The target is a response regulator of the C4-dicarboxylate transport system from Burkholderiaceae, and the sequence used here may cover just one of its domains.

Target sequence: MPPLRERREDIVALFEHFMLVAAVRYQRPAPILSELQRQALMQRAWPGNVRELRNAADRLVLGVPEGGTRADALDDSTPLKERMEHYERAVIADTLARTGGAVSQAADLLQVGKATLYDKIKRYGL

Starting design, a 64-residue minibinder: GPPLSEENRRILREFRALYARVAPKLSPHERRFFRRAARFIRDSGDPRKALNVTKQFLRRYEAQ

Predicted complex (target, then binder):
Amino acid sequence: MPPLRERREDIVALFEHFMLVAAVRYQRPAPILSELQRQALMQRAWPGNVRELRNAADRLVLGVPEGGTRADALDDSTPLKERMEHYERAVIADTLARTGGAVSQAADLLQVGKATLYDKIKRYGL
Amino acid sequence: GPPLSEENRRILREFRALYARVAPKLSPHERRFFRRAARFIRDSGDPRKALNVTKQFLRRYEAQ
Repeated sequence: MPPLRERREDIVALFEHFMLVAAVRYQRPAPILSELQRQALMQRAWPGNVRELRNAADRLVLGVPEGGTRADALDDSTPLKERMEHYERAVIADTLARTGGAVSQAADLLQVGKATLYDKIKRYGL
Repeated sequence: GPPLSEENRRILREFRALYARVAPKLSPHERRFFRRAARFIRDSGDPRKALNVTKQFLRRYEAQ
């Protein structure tokens, strides 16, 4: 199977399929890509090929804010500590996905110590 | 493949009815996406969940 960079016309359709799969897995609304987002997807190199594309779709579904308001951030029944931990876990998971699992690069992007990041990865089951 | 269950057919009919109401407001790309979503629902192991995640986007267009 050729690399995604050699079959750019398939990238958007495959990404959208992965978005639908992720939306079901995480029980979140399936997003619709803008023209700019579609162009950006087709222009990326995708060195991790299909695995990287799937991970990017997962990140988009998990990281897309609901509407123009963060209504889920205002759930009064969720303790503050739990809400902060949820956000922290999401940011770390997103950064790890962006760096292909490279913890040193993720630590640099997050501006935290590598040992601290390893502890959080372990604590959150990432 | 296996024939559609009565539940899957009812769920697809629900999706198609919603799509038909919204389709005049959709771009050509959005129409292609939702045609793929119909196929995704048809082929899903959990078509109710598949419907739920796709219909929320279409309902935003109904509010416009």

The site spans a helical face of the target, including Ala13, Glu16, Leu20, Val21, Ala23 and Val24, the loop from Arg28 to Leu33, and nearby Arg38. The binder meets it with its second and third helices. All structures and binding effects described here, however believable, are computed and not measured.

Each round makes one or more swaps in the working design, the best binder so far, and is compared with it. Swaps always refer to binder positions.

## Round 1: positions 29, 30 and 56

What does H29R+E30F+Q56M do to the starting design? The combination is predicted to be strongly deleterious, and it is dropped.

Binder His29 hydrogen-bonds to target Glu16 and rests against Arg38. The binder's Glu30 grazes target Ile32, and its Gln56 lies on target Pro29. The variant has no reliable bound structure, so its new contacts are unknown. An arginine at 29 might be repelled by target Arg38, but any of the three swaps could be responsible.

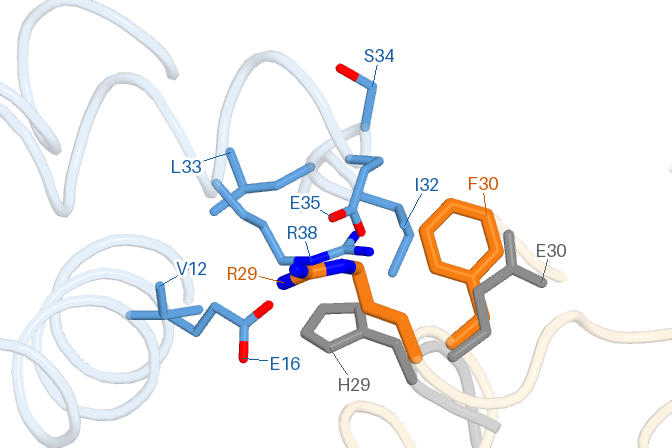
H29R and E30F are overlaid on the earlier pose near target Glu16, Ile32 and Arg38, with old side chains gray, new ones orange and target residues blue. In every panel, a dashed line is a polar contact in that particular model; the description keeps to bonds found in a majority of the models.

## Round 2: position 37

How does A37D fare? This single swap is predicted to be highly deleterious and is not kept.

Binder Ala37, on the second helix, lightly touches target Leu20. With aspartate there, the complex cannot be modelled with confidence. A charged group probably suits this spot poorly, since it would give up water to sit beside a leucine that offers no polar partner.

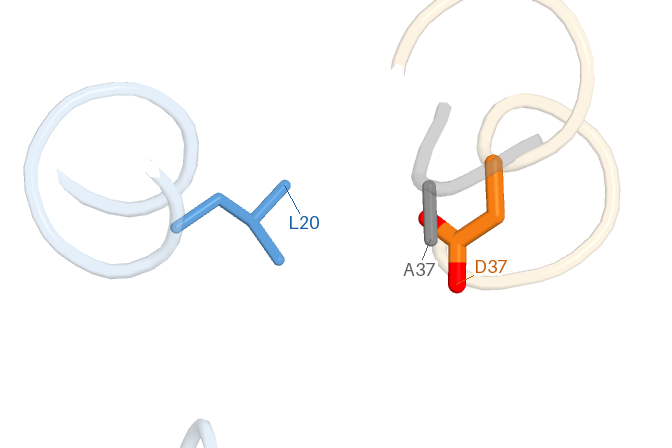
A37D is overlaid on the earlier pose beside target Leu20.

## Round 3: positions 29, 53 and 57

What follows from H29F+V53E+F57L? A large deleterious effect is predicted, so the working design stands.

Binder Val53 lies against target Ala23, Val24 and Arg28 and forms a backbone-to-backbone hydrogen bond with Ala30. Binder Phe57 covers target Ile32. No dependable pose emerges after the swaps. Phenylalanine at 29 cannot make the histidine's hydrogen bond to target Glu16, and glutamate at 53 brings charge to a largely nonpolar patch. Either could contribute.

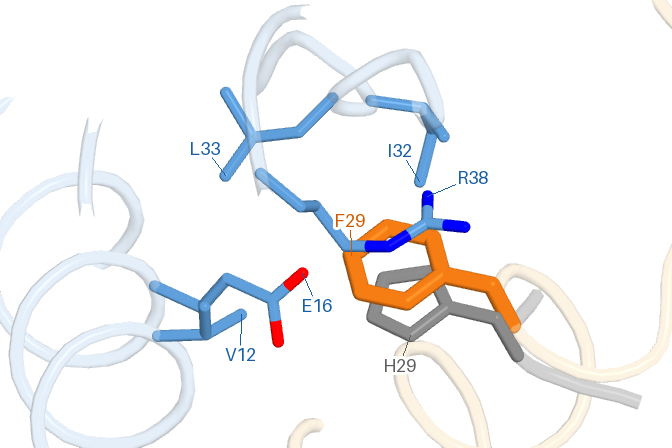
H29F is placed on the earlier pose among target Val12, Glu16, Ile32 and Arg38.

## Round 4: positions 23, 47 and 49

What is the effect of A23R+P47A+K49A? The set is predicted to be deleterious and is left behind.

Binder positions 23 and 47 make no steady target contact before or after. Binder Lys49 leans on target Val24 and Gln27, whereas alanine only brushes Val24. Elsewhere, the binder's Val53 loses target Val24, while its Ala37 settles onto target Leu20. The cost could come from these shifts or from changes within the binder itself.

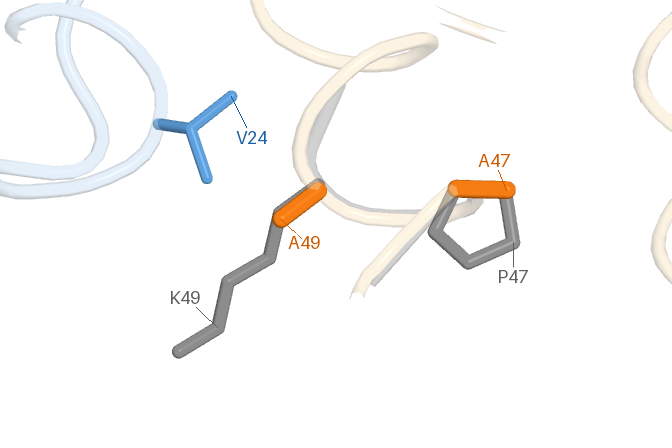
K49A and P47A are shown with target Val24, the old binder overlaid on the new pose.

## Round 5: positions 33, 36 and 57

How does the binder respond to F33L+R36F+F57W? These swaps are predicted to be severely deleterious, and none is retained.

Binder Phe33 spans target Glu16, Leu20 and Ile32. Binder Arg36 rests on target Ala13 and forms a salt bridge with Glu16. The swaps shrink the first side chain, remove the second's charge and put a larger ring at 57, beside target Ile32. The resulting pose is too uncertain to separate their effects.

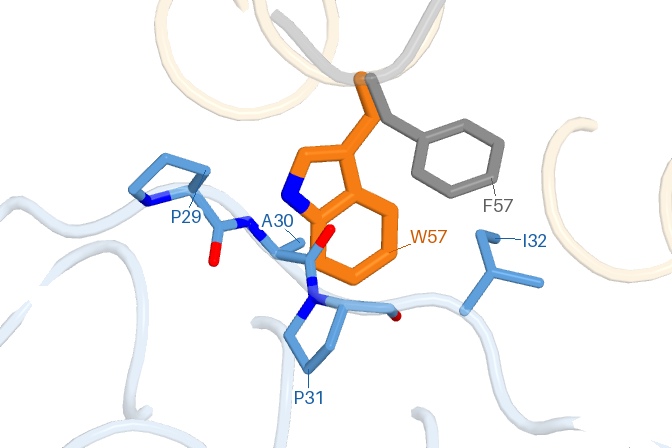
F57W is overlaid on the earlier pose next to target Pro29, Ala30, Pro31 and Ile32.

## Round 6: positions 16, 53 and 56

Where does R16E+V53A+Q56E leave the design? The predicted effect is neutral, and the starting design stays in place.

Binder position 16 has no lasting target contact with either charge. Alanine at 53 gives up target Val24 and Arg28 but keeps Ala23 and the hydrogen bond to Ala30, which uses only backbone atoms. Glutamate at 56 loses the glutamine's contact with target Pro29. The lost contacts appear dispensable, unless the swaps offset one another.

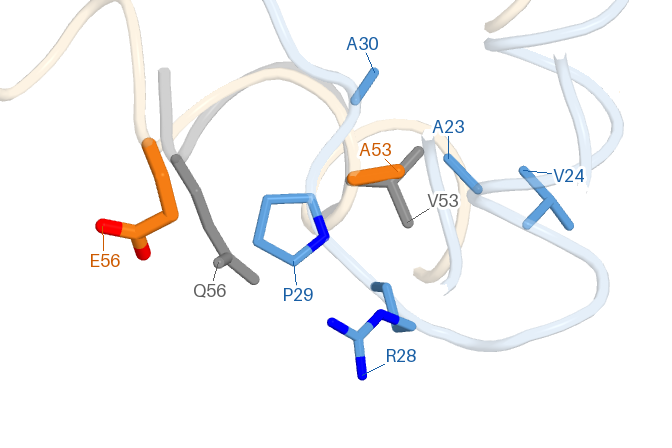
V53A and Q56E appear with target Ala23, Val24, Arg28, Pro29 and Ala30.

## Round 7: positions 37, 49 and 50

What comes of A37P+K49R+A50S? The prediction is sharply deleterious, and the variant is discarded.

The binder's Ala37 and Ala50 just reach target Leu20 and Val24, respectively, and its Lys49 lies along target Val24 and Gln27. The variant cannot be placed reliably on the target. Proline within the second helix is a plausible cause because it interrupts helical hydrogen bonding, though the other swaps may share the cost.

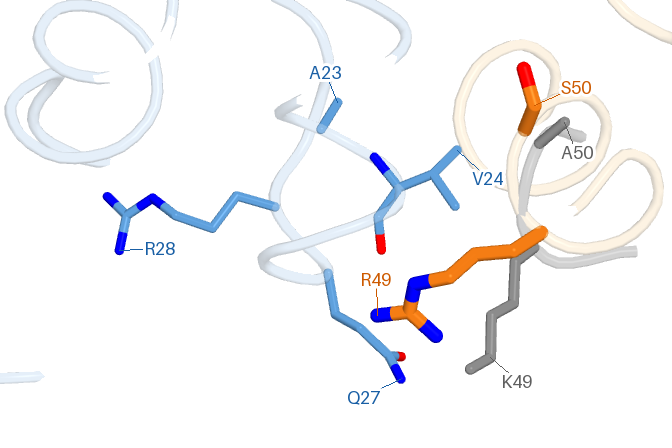
K49R and A50S are set on the earlier pose near target Ala23, Val24, Gln27 and Arg28.

## Round 8: position 59

What does R59E do? It is predicted to be beneficial, and this variant becomes the working design.

Binder position 59, on the third helix, has no steady target contact as arginine or glutamate, so contacts do not explain the gain. The binder is rich in positive residues, and reversing one charge might ease repulsion within it.

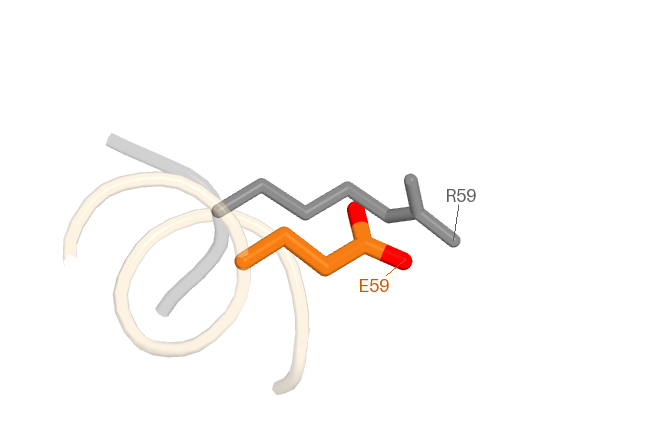
R59E is shown with no target residue close enough to draw.

## Round 9: position 53

How does V53A fare alone? This swap is predicted to be neutral and is not adopted here.

As in round 6, binder Ala53 holds on to target Ala23 and the backbone bond with Ala30 while letting go of Val24 and Arg28. With the swap isolated, the valine's extra bulk appears to add little.

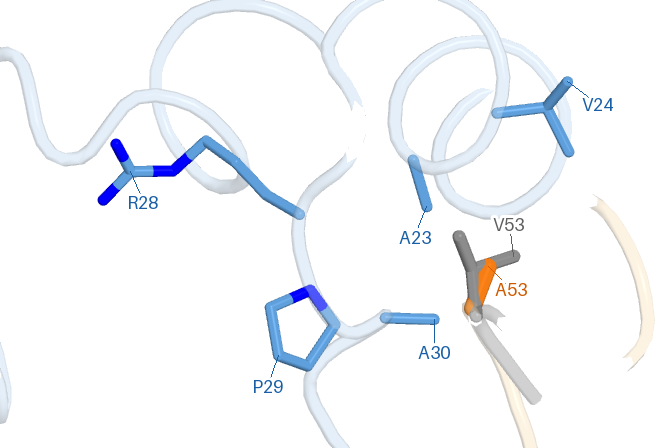
V53A is shown beside target Ala23, Val24, Arg28, Pro29 and Ala30.

## Round 10: positions 33, 56 and 57

What happens with F33D+Q56G+F57L? Together they are predicted to be heavily deleterious, leaving the working design unchanged.

No trustworthy pose is found. Aspartate at binder position 33 would replace a ring lying on target Leu20 and Ile32 with a negative charge near target Glu16. That seems a poor match, but the swaps at 56 and 57 also alter side chains that touch target Pro29 and Ile32.

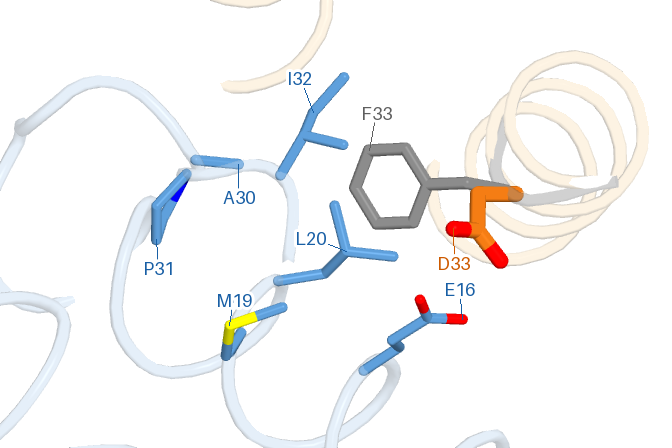
F33D is overlaid on the earlier pose among target Glu16, Met19, Leu20 and Ile32.

## Round 11: positions 30, 36 and 57

What does E30V+R36E+F57Y bring? The outcome is predicted to be strongly deleterious, and the set is dropped.

The binder's Glu30 and Phe57 both border target Ile32, and its Arg36 pairs with target Glu16. Reversing the charge at 36 would turn that attraction into repulsion. This is a likely explanation, although there is no reliable new structure and no test of R36E alone.

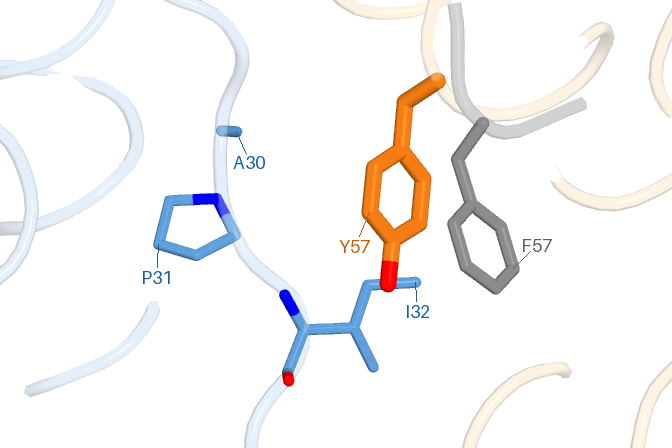
F57Y is placed on the earlier pose beside target Ala30, Pro31 and Ile32.

## Round 12: position 50

How does the design take A50G? A large deleterious change is predicted, so alanine stays.

Either residue at binder position 50 only skims target Val24, but neighboring contacts change. Binder Val53 loses both target Val24 and its backbone bond to Ala30, and binder Tyr61 replaces Phe57 against target Ile32. Glycine's flexibility may loosen the third helix or let it shift.

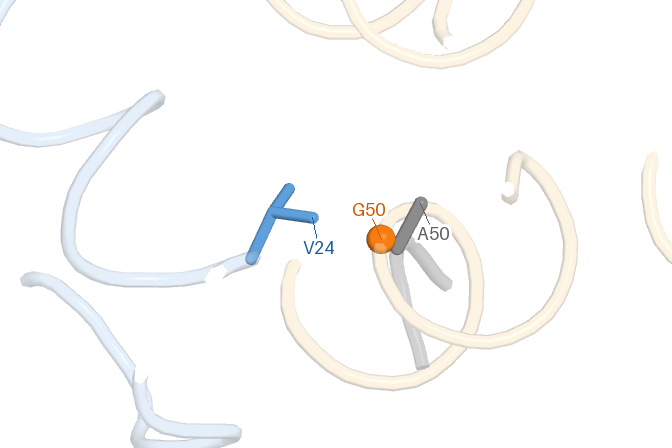
A50G is shown near target Val24, with the old binder overlaid on the new pose.

## Round 13: position 37

What about A37G? This swap is predicted to be very deleterious and is not carried forward.

Binder Gly37 keeps a faint contact with target Leu20, and the only loss is between binder Val53 and target Arg28. That hardly accounts for so large an effect. Aspartate and glycine both favor helices less than alanine, as does the proline of round 7, so Ala37 may serve to steady the second helix.

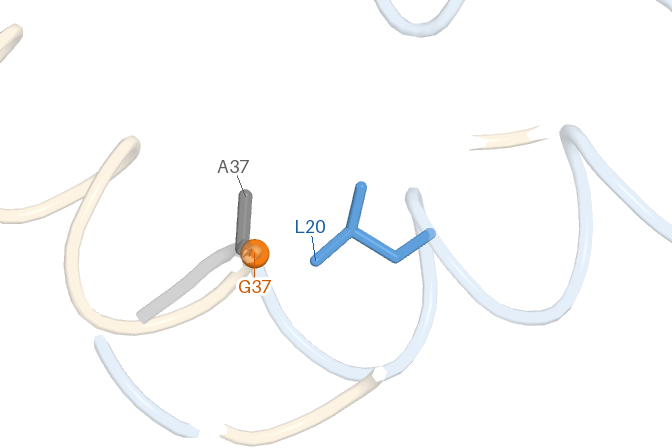
A37G is shown next to target Leu20.

## Round 14: position 33

What does F33L do by itself? It is predicted to be severely deleterious, and phenylalanine remains.

With leucine at binder position 33, no convincing bound pose is obtained. Nonpolar character alone is apparently insufficient here, and the broad ring probably fills the space between target Glu16, Leu20 and Ile32 better. This swap could by itself account for round 5.

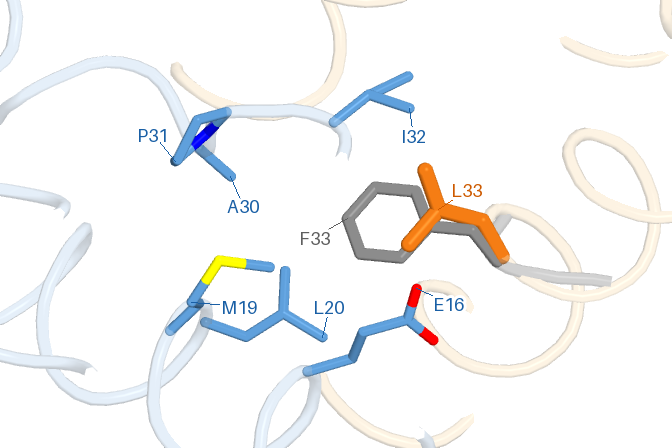
F33L is overlaid on the earlier pose among target Glu16, Met19, Leu20 and Ile32.

## Round 15: positions 49, 53 and 57

What results from K49A+V53A+F57G? The combination is predicted to be beneficial, and all three swaps join R59E in the working design.

Binder Lys49 by now only grazes target Val24 and Gln27, and alanine retains a light touch on Val24. Binder Ala53 keeps target Ala23 and the backbone bond to Ala30, but not Val24 or Arg28. Binder Gly57 scarcely reaches target Ile32, and binder Phe33 loses that contact too.

These losses do not explain the gain. Smaller side chains may let the third helix sit more comfortably, but no single swap can take the credit, and V53A alone is predicted to be neutral.

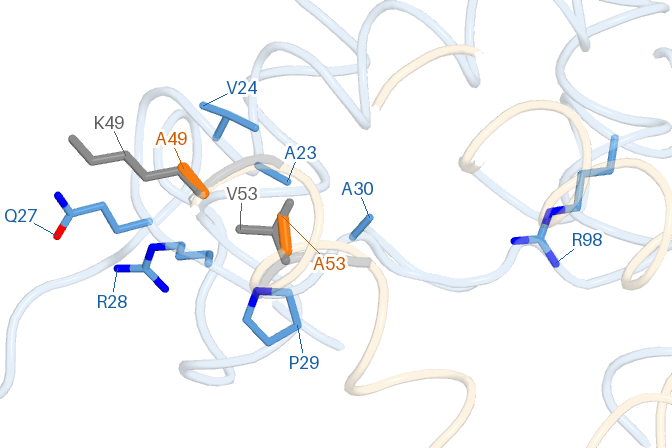
V53A and K49A appear near target Ala23, Val24, Gln27, Arg28 and Ala30.

## Round 16: positions 8, 27 and 51

What does N8A+S27A+L51F change? Its effect is predicted to be neutral, and the working design is kept as it is.

None of these binder positions touches the target steadily, before or after. Elsewhere, binder Phe33 regains target Ile32, binder His29 loses its hydrogen bond to target Glu16, and binder Arg32 comes near the like-charged target Arg38. These shifts may roughly cancel.

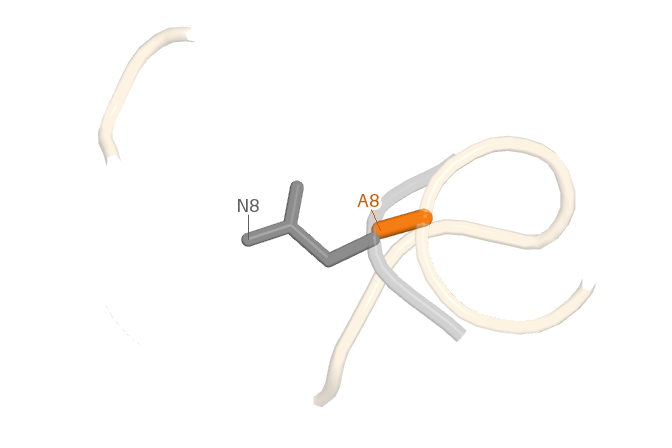
N8A is shown with no target residue within drawing range.

## The resulting design

The best design overall comes from round 15 and carries K49A+V53A+F57G+R59E. It is predicted to be a large improvement on the start, with a confidently modelled interface.

Final sequence: GPPLSEENRRILREFRALYARVAPKLSPHERRFFRRAARFIRDSGDPRAALNATKQGLERYEAQ

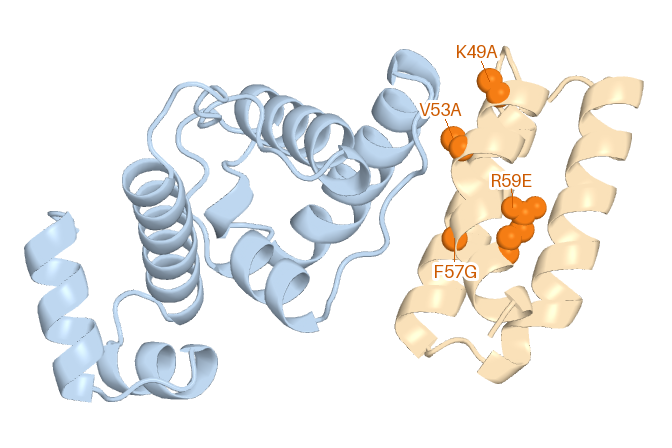
The final complex has the target in pale blue, the binder in pale orange and side chains that differ from the start as orange spheres.

## What this target wants

The predictions favor a second binder helix that lays aromatic rings on the target's nonpolar face. Binder Phe33 covers target Glu16 and Leu20, and even leucine is a poor substitute. The binder's Phe40 lies on target His17, Leu20, Val21 and Val24, and its Phe34 on target Ile32, though neither is varied here.

Polar partners for target Glu16 also appear favored: a hydrogen bond from binder His29 and a salt bridge from binder Arg36. Every variant replacing either is predicted to be strongly deleterious, but each includes other swaps.

On the third helix, the predictions favor small side chains at 49, 53 and 57 taken together, with the backbone of 53 bonded to target Ala30. Binder Gln56 rests on target Pro29 but seems less essential, and glutamate is preferred to arginine at 59, away from the interface.

The predictions argue against shrinking binder Phe33, putting aspartate or glycine at 37, and putting glycine at 50. Negative charge facing target Glu16 is probably also best avoided. The alanines at binder positions 37 and 50 hardly touch the target, yet both are worth keeping.